Shaping a minibinder for a HEPN domain protein

The target is a HEPN domain-containing protein from the Patescibacteria group, possibly one domain of a longer chain. Its binding site spans two helices and their adjoining loops, where leucines, glycines and a phenylalanine lie among charged residues.

Target sequence: MKNYENLNPTKEEITTLIESAEGRIKSAKVLLKEQQYRDAISRSYYAFLDAAKALLLTKGKTAKTHEGVLSLFGLEFGKSGEVPKELFRFYKRVKKDREEADYEFLRKFSKSETEEAIKMAEKFVSFIGKKIET

Starting minibinder, 79 residues: SGYAAVFAEVDRVHAVLAPELRARLPAIESGNVNPADREAMRKMSELLDVFFDAAESEESGDENFDEDEYLRRLRRIAQ

The predicted pose of the binder on its target:
Amino acid sequence: MKNYENLNPTKEEITTLIESAEGRIKSAKVLLKEQQYRDAISRSYYAFLDAAKALLLTKGKTAKTHEGVLSLFGLEFGKSGEVPKELFRFYKRVKKDREEADYEFLRKFSKSETEEAIKMAEKFVSFIGKKIET
Amino acid sequence: SGYAAVFAEVDRVHAVLAPELRARLPAIESGNVNPADREAMRKMSELLDVFFDAAESEESGDENFDEDEYLRRLRRIAQ
Repeated sequence: MKNYENLNPTKEEITTLIESAEGRIKSAKVLLKEQQYRDAISRSYYAFLDAAKALLLTKGKTAKTHEGVLSLFGLEFGKSGEVPKELFRFYKRVKKDREEADYEFLRKFSKSETEEAIKMAEKFVSFIGKKIET
Repeated sequence: SGYAAVFAEVDRVHAVLAPELRARLPAIESGNVNPADREAMRKMSELLDVFFDAAESEESGDENFDEDEYLRRLRRIAQ
């Protein structure tokens, strides 16, 4: 390997967050096949959260709470055009779905709704991953 | 158009809210947030909702577009 050890923890953390986001999408797809729709939606949401944290770290920003992550993500990327508004809409929609999954136990999620949440997460994570590499 | 007025008001409210939220970055980063910190976060989230709603309304040609309703929402956020 040409590189000596790179001791840049922020870059390593960004890479780990993207890999985690991708892993959560893989888990969501397994849960979808097992007809565990609520759990699949939860995993899809955490893929958004991890990817958003990764992008924020490229700006030196962090947040301890889910509300904080979304708020900073909006502040840094909401009007700038750096992140398409469609992807913001996906993030907020799947966050709402996850809140319903956690707190509305009589709310049933369909296969179609779950597939949509996973597709939205894939688009978001893919975009964020490409944006970080540029 | 009426959308232009709405987007201009979005920009004005954003210019008020963004510095207030930036001043709270240490609280957001630590997670040690008070009610005022949460209010600043909620206001930014609400502003972006209005912005995205208006943008989608314009893109779809929404026949029920109500400029005054958007402006009232935005001004309430800025209060």

All structures and outcomes here are computed rather than measured, so even plausible effects on binding remain predictions. Each design makes substitutions in the parent, the best binder so far, and is compared with it.

Problem: What happens with Leu21Tyr in the binder's first helix and Asp53Ser in its second?

Solution: The design ranks far lower. In the parent, Leu21 rests on target Leu75 and Asp53 grazes target Arg89. The variant cannot be placed reliably on the target, so its contacts cannot show which substitution is responsible.

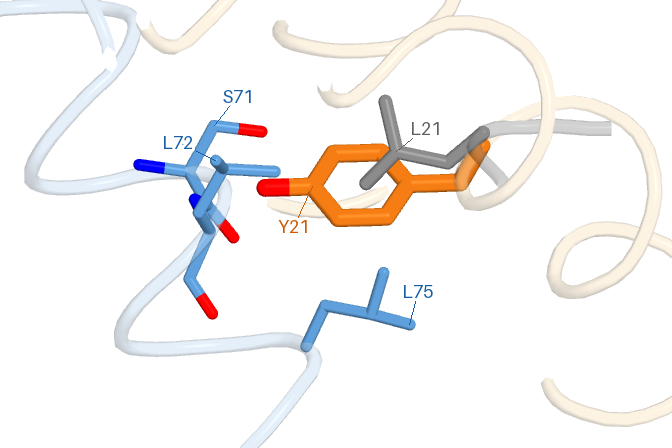
Leu21Tyr overlaid on the parent's pose, with the old side chain gray, the new one orange, and target Ser71, Leu72 and Leu75 blue. Each close-up shows one of several predicted models, with close polar atoms joined by dashes; a bond that most other predictions lack is treated as absent in the text.

Problem: How does Met44Phe, in the second helix, fare?

Solution: Predicted affinity increases, and this becomes the parent. Methionine only brushes target Leu75, whereas phenylalanine lies against both Gly74 and Leu75. The ring may suit the space over a glycine, which has no side chain. The gain comes despite a lost backbone hydrogen bond to target Lys64 and a lost salt bridge to Lys85.

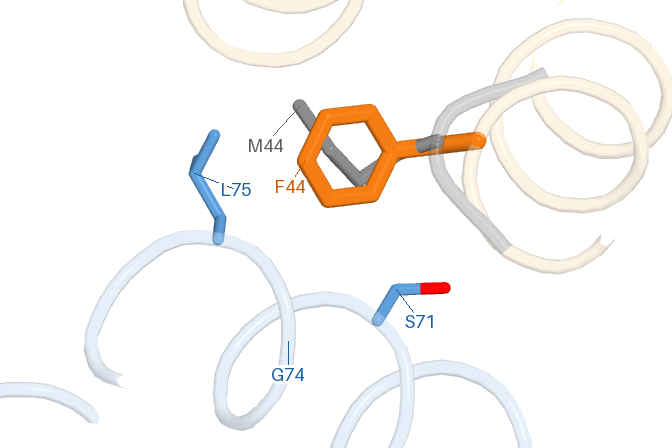
Met44Phe beside target Ser71, Gly74 and Leu75.

Problem: What does Ser45Asp do, one position along?

Solution: It ranks higher and is carried forward. Serine's hydrogen bond to target Lys92 becomes a salt bridge. Pairing a negative side chain with the positive lysine probably accounts for the gain, though binder Leu48 also picks up contact with target Phe88.

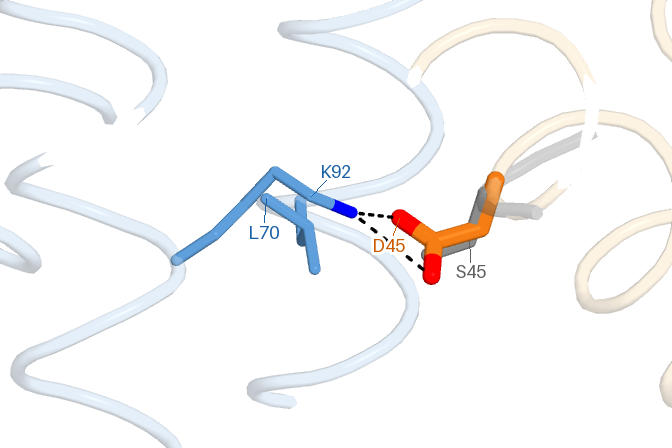
Ser45Asp with target Leu70 and Lys92.

Problem: Does Ser30Asp, in the first helix, make a difference?

Solution: The ranking is about the same, and the parent stays. Both side chains merely skim target Lys64, so the added charge finds no salt bridge.

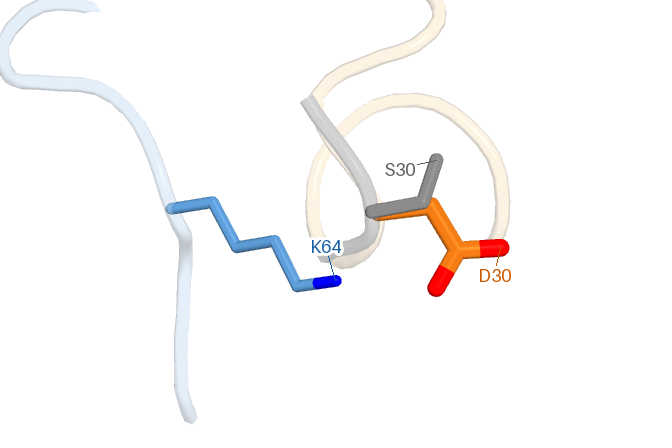
Ser30Asp near target Lys64.

Problem: What follows from Ile28Asn in the same helix?

Solution: Predicted affinity decreases sharply. Isoleucine covers target Gly68 and Leu72, while asparagine leaves them for Lys64. A polar amide is probably a poor match for that nonpolar patch. The binder's second helix also shifts its contacts, with Met41 and Leu48 both losing some packing.

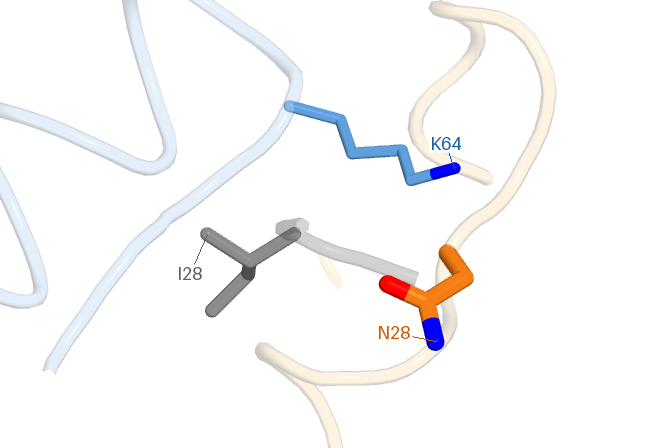
Ile28Asn near target Lys64, with the parent overlaid on the new pose.

Problem: How does the second helix respond to Phe51Met?

Solution: Predicted affinity is little changed, and Phe51 stays. Methionine lies against target Lys79 and Lys85 just as the ring does, suggesting that a flexible nonpolar chain can serve here, even though binder Val10 and Leu48 lose contacts.

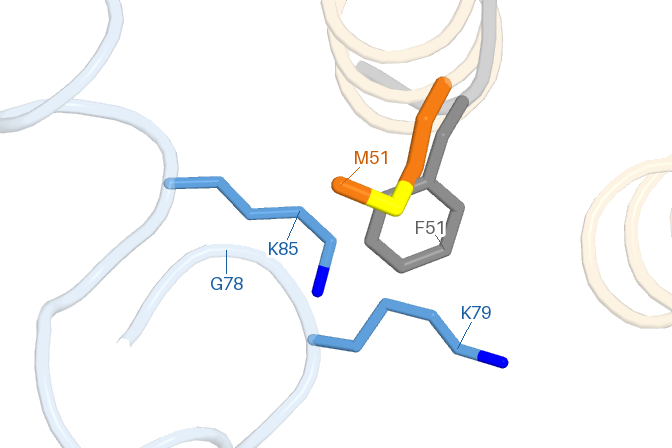
Phe51Met with target Gly78, Lys79 and Lys85.

Problem: What about Glu29Ile in the first helix together with Ala55Tyr in the second?

Solution: The pair ranks about level with the parent and is not kept. Position 29 goes from light contact with the target's loop to a backbone hydrogen bond with Lys64. Tyrosine meets target Lys85, as alanine already does. Packing elsewhere is both gained and lost, so the effects may be small or may cancel.

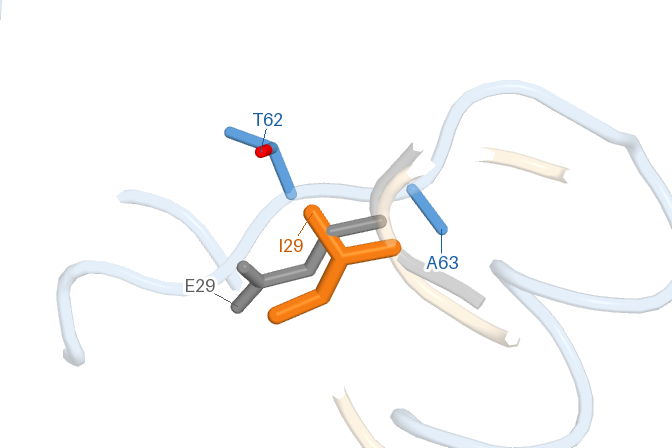
Glu29Ile beside target Thr62 and Ala63.

Problem: What is the effect of Phe44Val in the second helix?

Solution: The ranking hardly moves, so Phe44 remains. Valine gives up the ring's contacts with target Gly74 and Leu75, but the hydrogen bond to target Lys64 and the salt bridge to Lys85 return elsewhere. These may compensate, and ring packing alone cannot explain the results at this position.

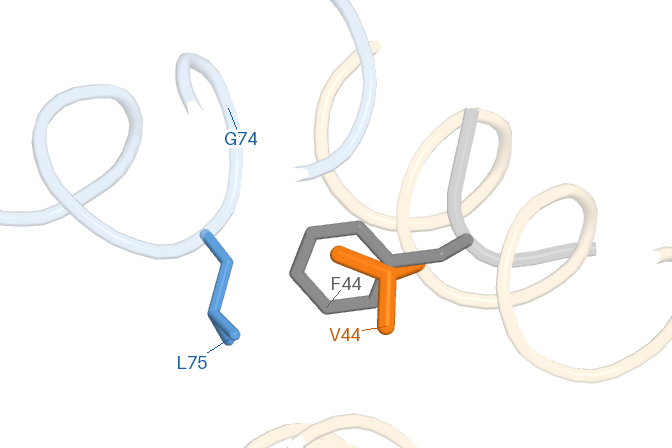
Phe44Val with target Gly74 and Leu75.

Problem: Where does Leu48Asn, a helical turn further on, rank?

Solution: It ranks far lower. Leucine spans target Gly74, Gly78 and Phe88, whereas asparagine scarcely reaches Gly74. The two side chains are broadly similar in size, which points to lost hydrophobic packing as the likely cause.

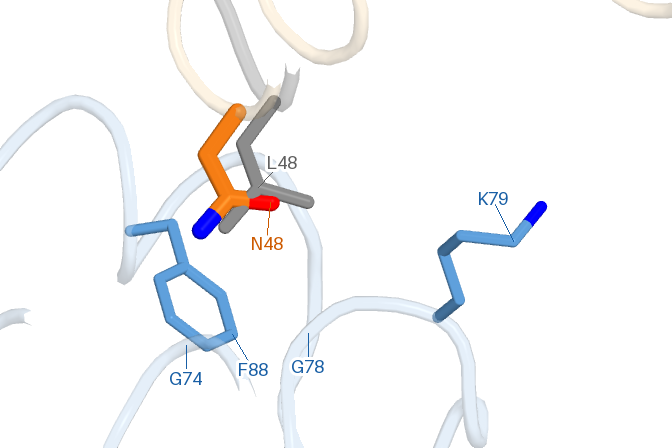
Leu48Asn among target Gly74, Gly78, Lys79 and Phe88.

Problem: What comes of combining Glu29Met in the first helix with Asp45Trp in the second?

Solution: Predicted affinity decreases greatly. Methionine settles on target Ala63 and Leu72, where glutamate only brushes the loop. Tryptophan trades the salt bridge to target Lys92 for contact with Leu70, Tyr91 and Lys95. Meanwhile, binder Ile28 leaves target Gly68 and Leu72. The new contacts seem to displace more useful ones, though neither substitution can be blamed alone.

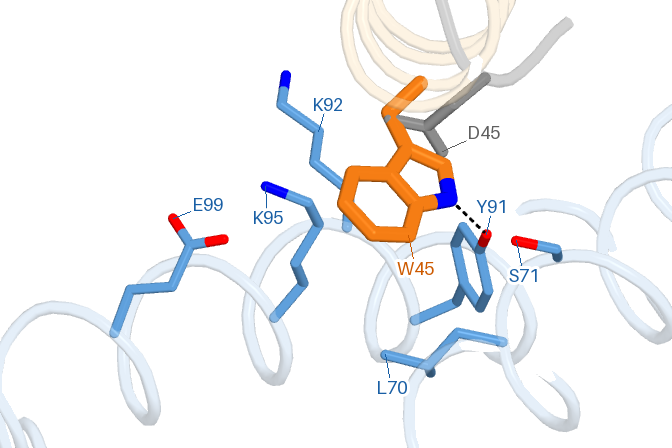
Asp45Trp with target Leu70, Tyr91, Lys92 and Lys95.

Problem: How does Val10Ala, early in the first helix, compare?

Solution: It ranks lower. Valine leans on target Lys79, and alanine appears too short to do so. Lysine has a long hydrocarbon stem beneath its charge, which can make it a useful packing partner.

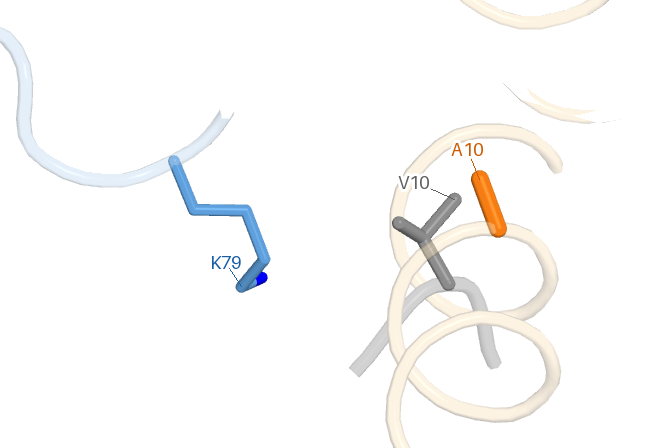
Val10Ala near target Lys79.

Problem: And Val10Tyr at the same position?

Solution: This design ranks far lower. Tyrosine holds no lasting contact with the target, and binder Leu48 and Phe51 lose target Gly78 and Lys79, respectively. Taken with alanine, this suggests that valine is a good size, with a large ring disturbing its neighbors.

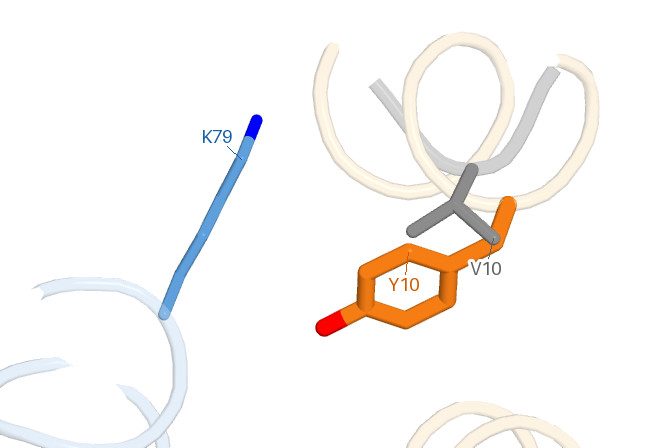
Val10Tyr near target Lys79.

Problem: What does Phe52Val do in the second helix?

Solution: There is a large decrease in predicted affinity. Phenylalanine touches target Lys85, Phe88, Arg89 and Lys92, while valine keeps only the last two. Binder Asp45 and Asp49 also lose their salt bridges to Lys92. New bridges from binder Asp53 and Glu59 apparently cannot make up the difference.

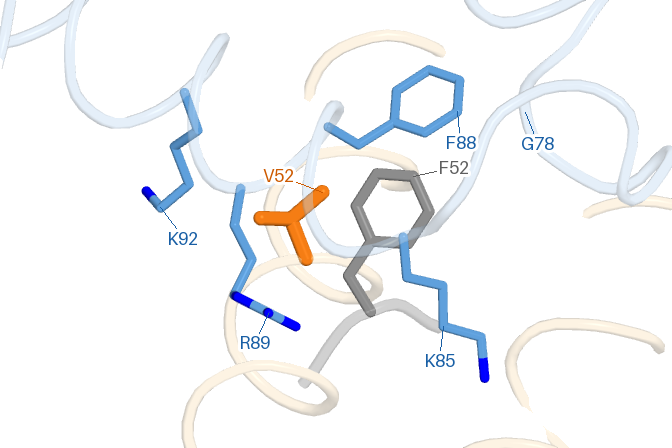
Phe52Val with target Lys85, Phe88, Arg89 and Lys92.

Problem: How does the first helix's Leu21Tyr fare on its own?

Solution: It ranks far lower, even without Asp53Ser. Tyrosine keeps leucine's contact with target Leu75 and adds hydrogen bonds to Ser71 and the Leu72 backbone. However, binder Phe44 loses target Gly74, and binder Phe51 loses target Lys85. Making room for the ring may unsettle the second helix.

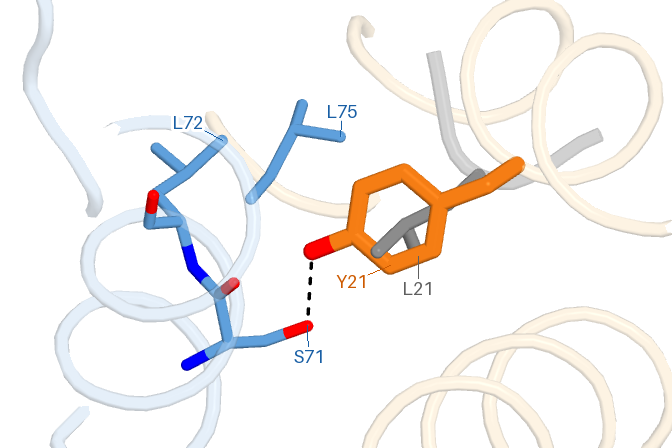
Leu21Tyr beside target Ser71, Leu72 and Leu75.

Problem: What happens with Leu25Glu in the first helix plus Val33Leu in the following loop?

Solution: The design ranks higher and becomes the parent. Glutamate retains leucine's packing on target Leu72, adds Leu75 and forms a salt bridge with Lys61, despite the like charge of nearby Glu76. Binder Arg22 gains a bridge to that Glu76 while nearing Lys61, giving two complementary charge pairs. Leu33 grazes target Thr65, where valine has no stable contact. The charge network is a plausible explanation, but neither substitution is tested alone.

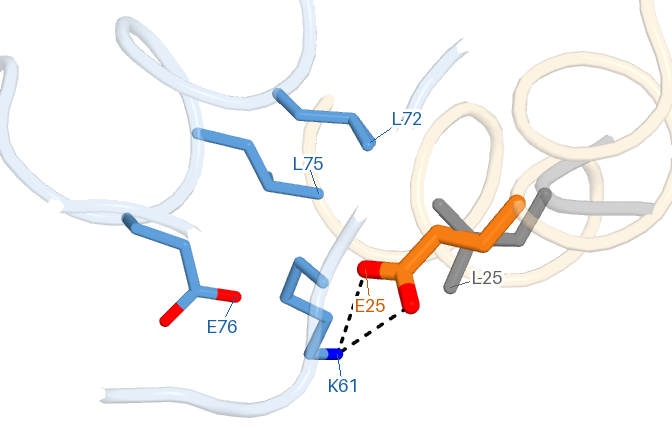
Leu25Glu with target Lys61, Leu72, Leu75 and Glu76.

Problem: What does Leu21Phe bring to the first helix?

Solution: Predicted affinity decreases. The ring extends leucine's contact from target Leu75 to Ser71 and Leu72, but binder Phe44 and Phe51 lose the same contacts as with tyrosine. Since phenylalanine has no hydroxyl, bulk looks like the shared difficulty.

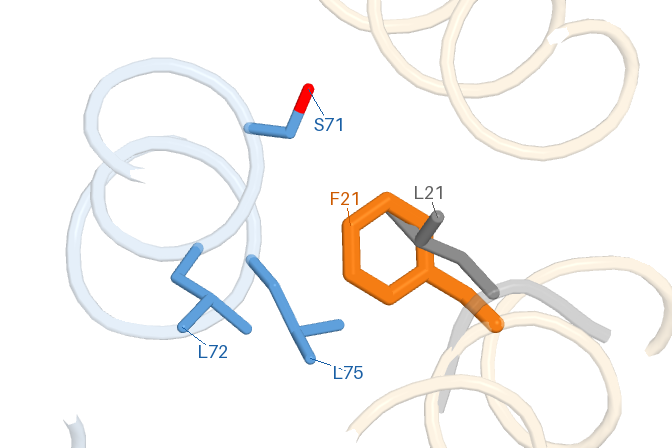
Leu21Phe beside target Ser71, Leu72 and Leu75.

Problem: How does Phe52Val behave in the second helix of this parent?

Solution: It ranks lower. Valine still touches target Arg89, but loses the hydrogen bond to it and the packing on Lys85 and Phe88. Binder Asp53 also loses its bridge to Arg89. In both parents, valine seems too small to cover this surface.

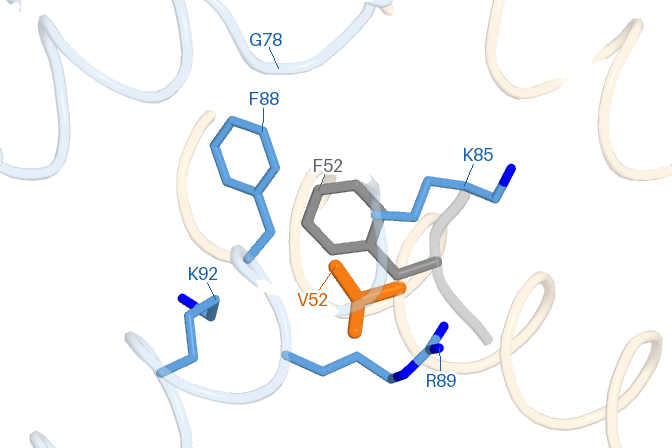
Phe52Val among target Lys85, Phe88, Arg89 and Lys92.

Problem: What results from Glu29Asp in the first helix?

Solution: Predicted affinity holds about steady, and the parent is retained. Both acids hydrogen-bond to target Thr62, so the shorter chain appears to do the same job.

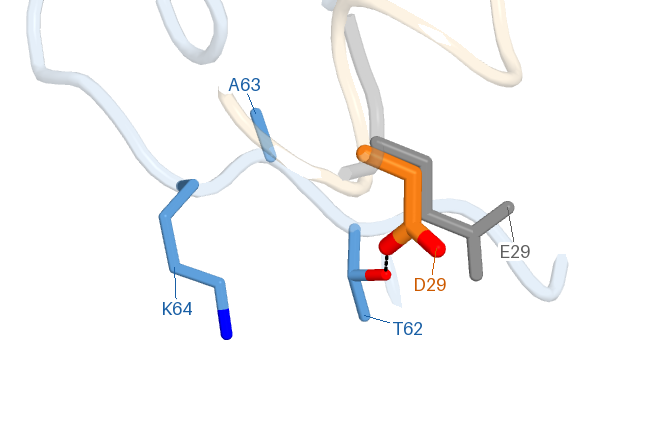
Glu29Asp with target Thr62, Ala63 and Lys64.

The best design carries Leu25Glu, Val33Leu, Met44Phe and Ser45Asp. It ranks far higher than the starting binder, and its interface is predicted with confidence.

Final sequence: SGYAAVFAEVDRVHAVLAPELRAREPAIESGNLNPADREAMRKFDELLDVFFDAAESEESGDENFDEDEYLRRLRRIAQ

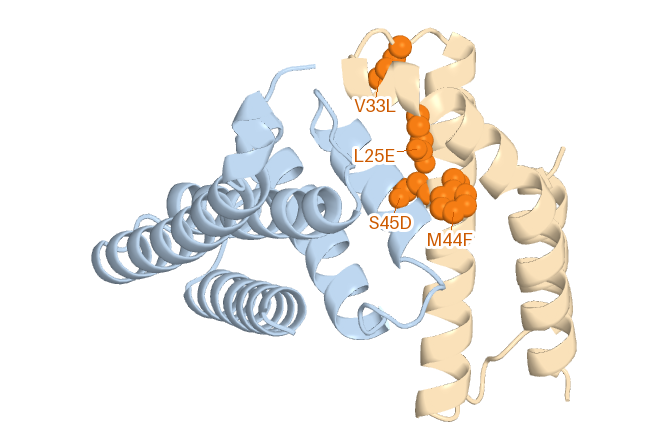
The final complex, with the target pale blue, the binder pale orange and the side chains that differ from the start as orange spheres.

For this target, the predictions favor two helices with well-fitted nonpolar side chains: Leu21 against target Leu75, Ile28 over Gly68 and Leu72, Leu48 across Gly74, Gly78 and Phe88, and the Phe52 ring along Lys85, Phe88 and Arg89. Valine is preferred at binder position 10, although its contact is not evident in the final complex. Phenylalanine improves on methionine at 44, yet valine does about as well in a later parent. Positions 29, 30, 51 and 55 tolerate some variation.

Around that core, the predictions favor complementary charges: binder Asp45 and Asp49 at target Lys92, Asp53 and Glu56 at target Arg89, Asp11 at target Lys79, and Glu25 (introduced with Leu33) and Arg22 facing target Lys61 and Glu76. They disfavor asparagine at binder position 28 or 48, shrinking 52 to valine, alanine or tyrosine at 10, aromatic rings at 21, and the combination of Met29 with Trp45. Extra contacts tend not to raise predicted affinity when they cost the core its packing.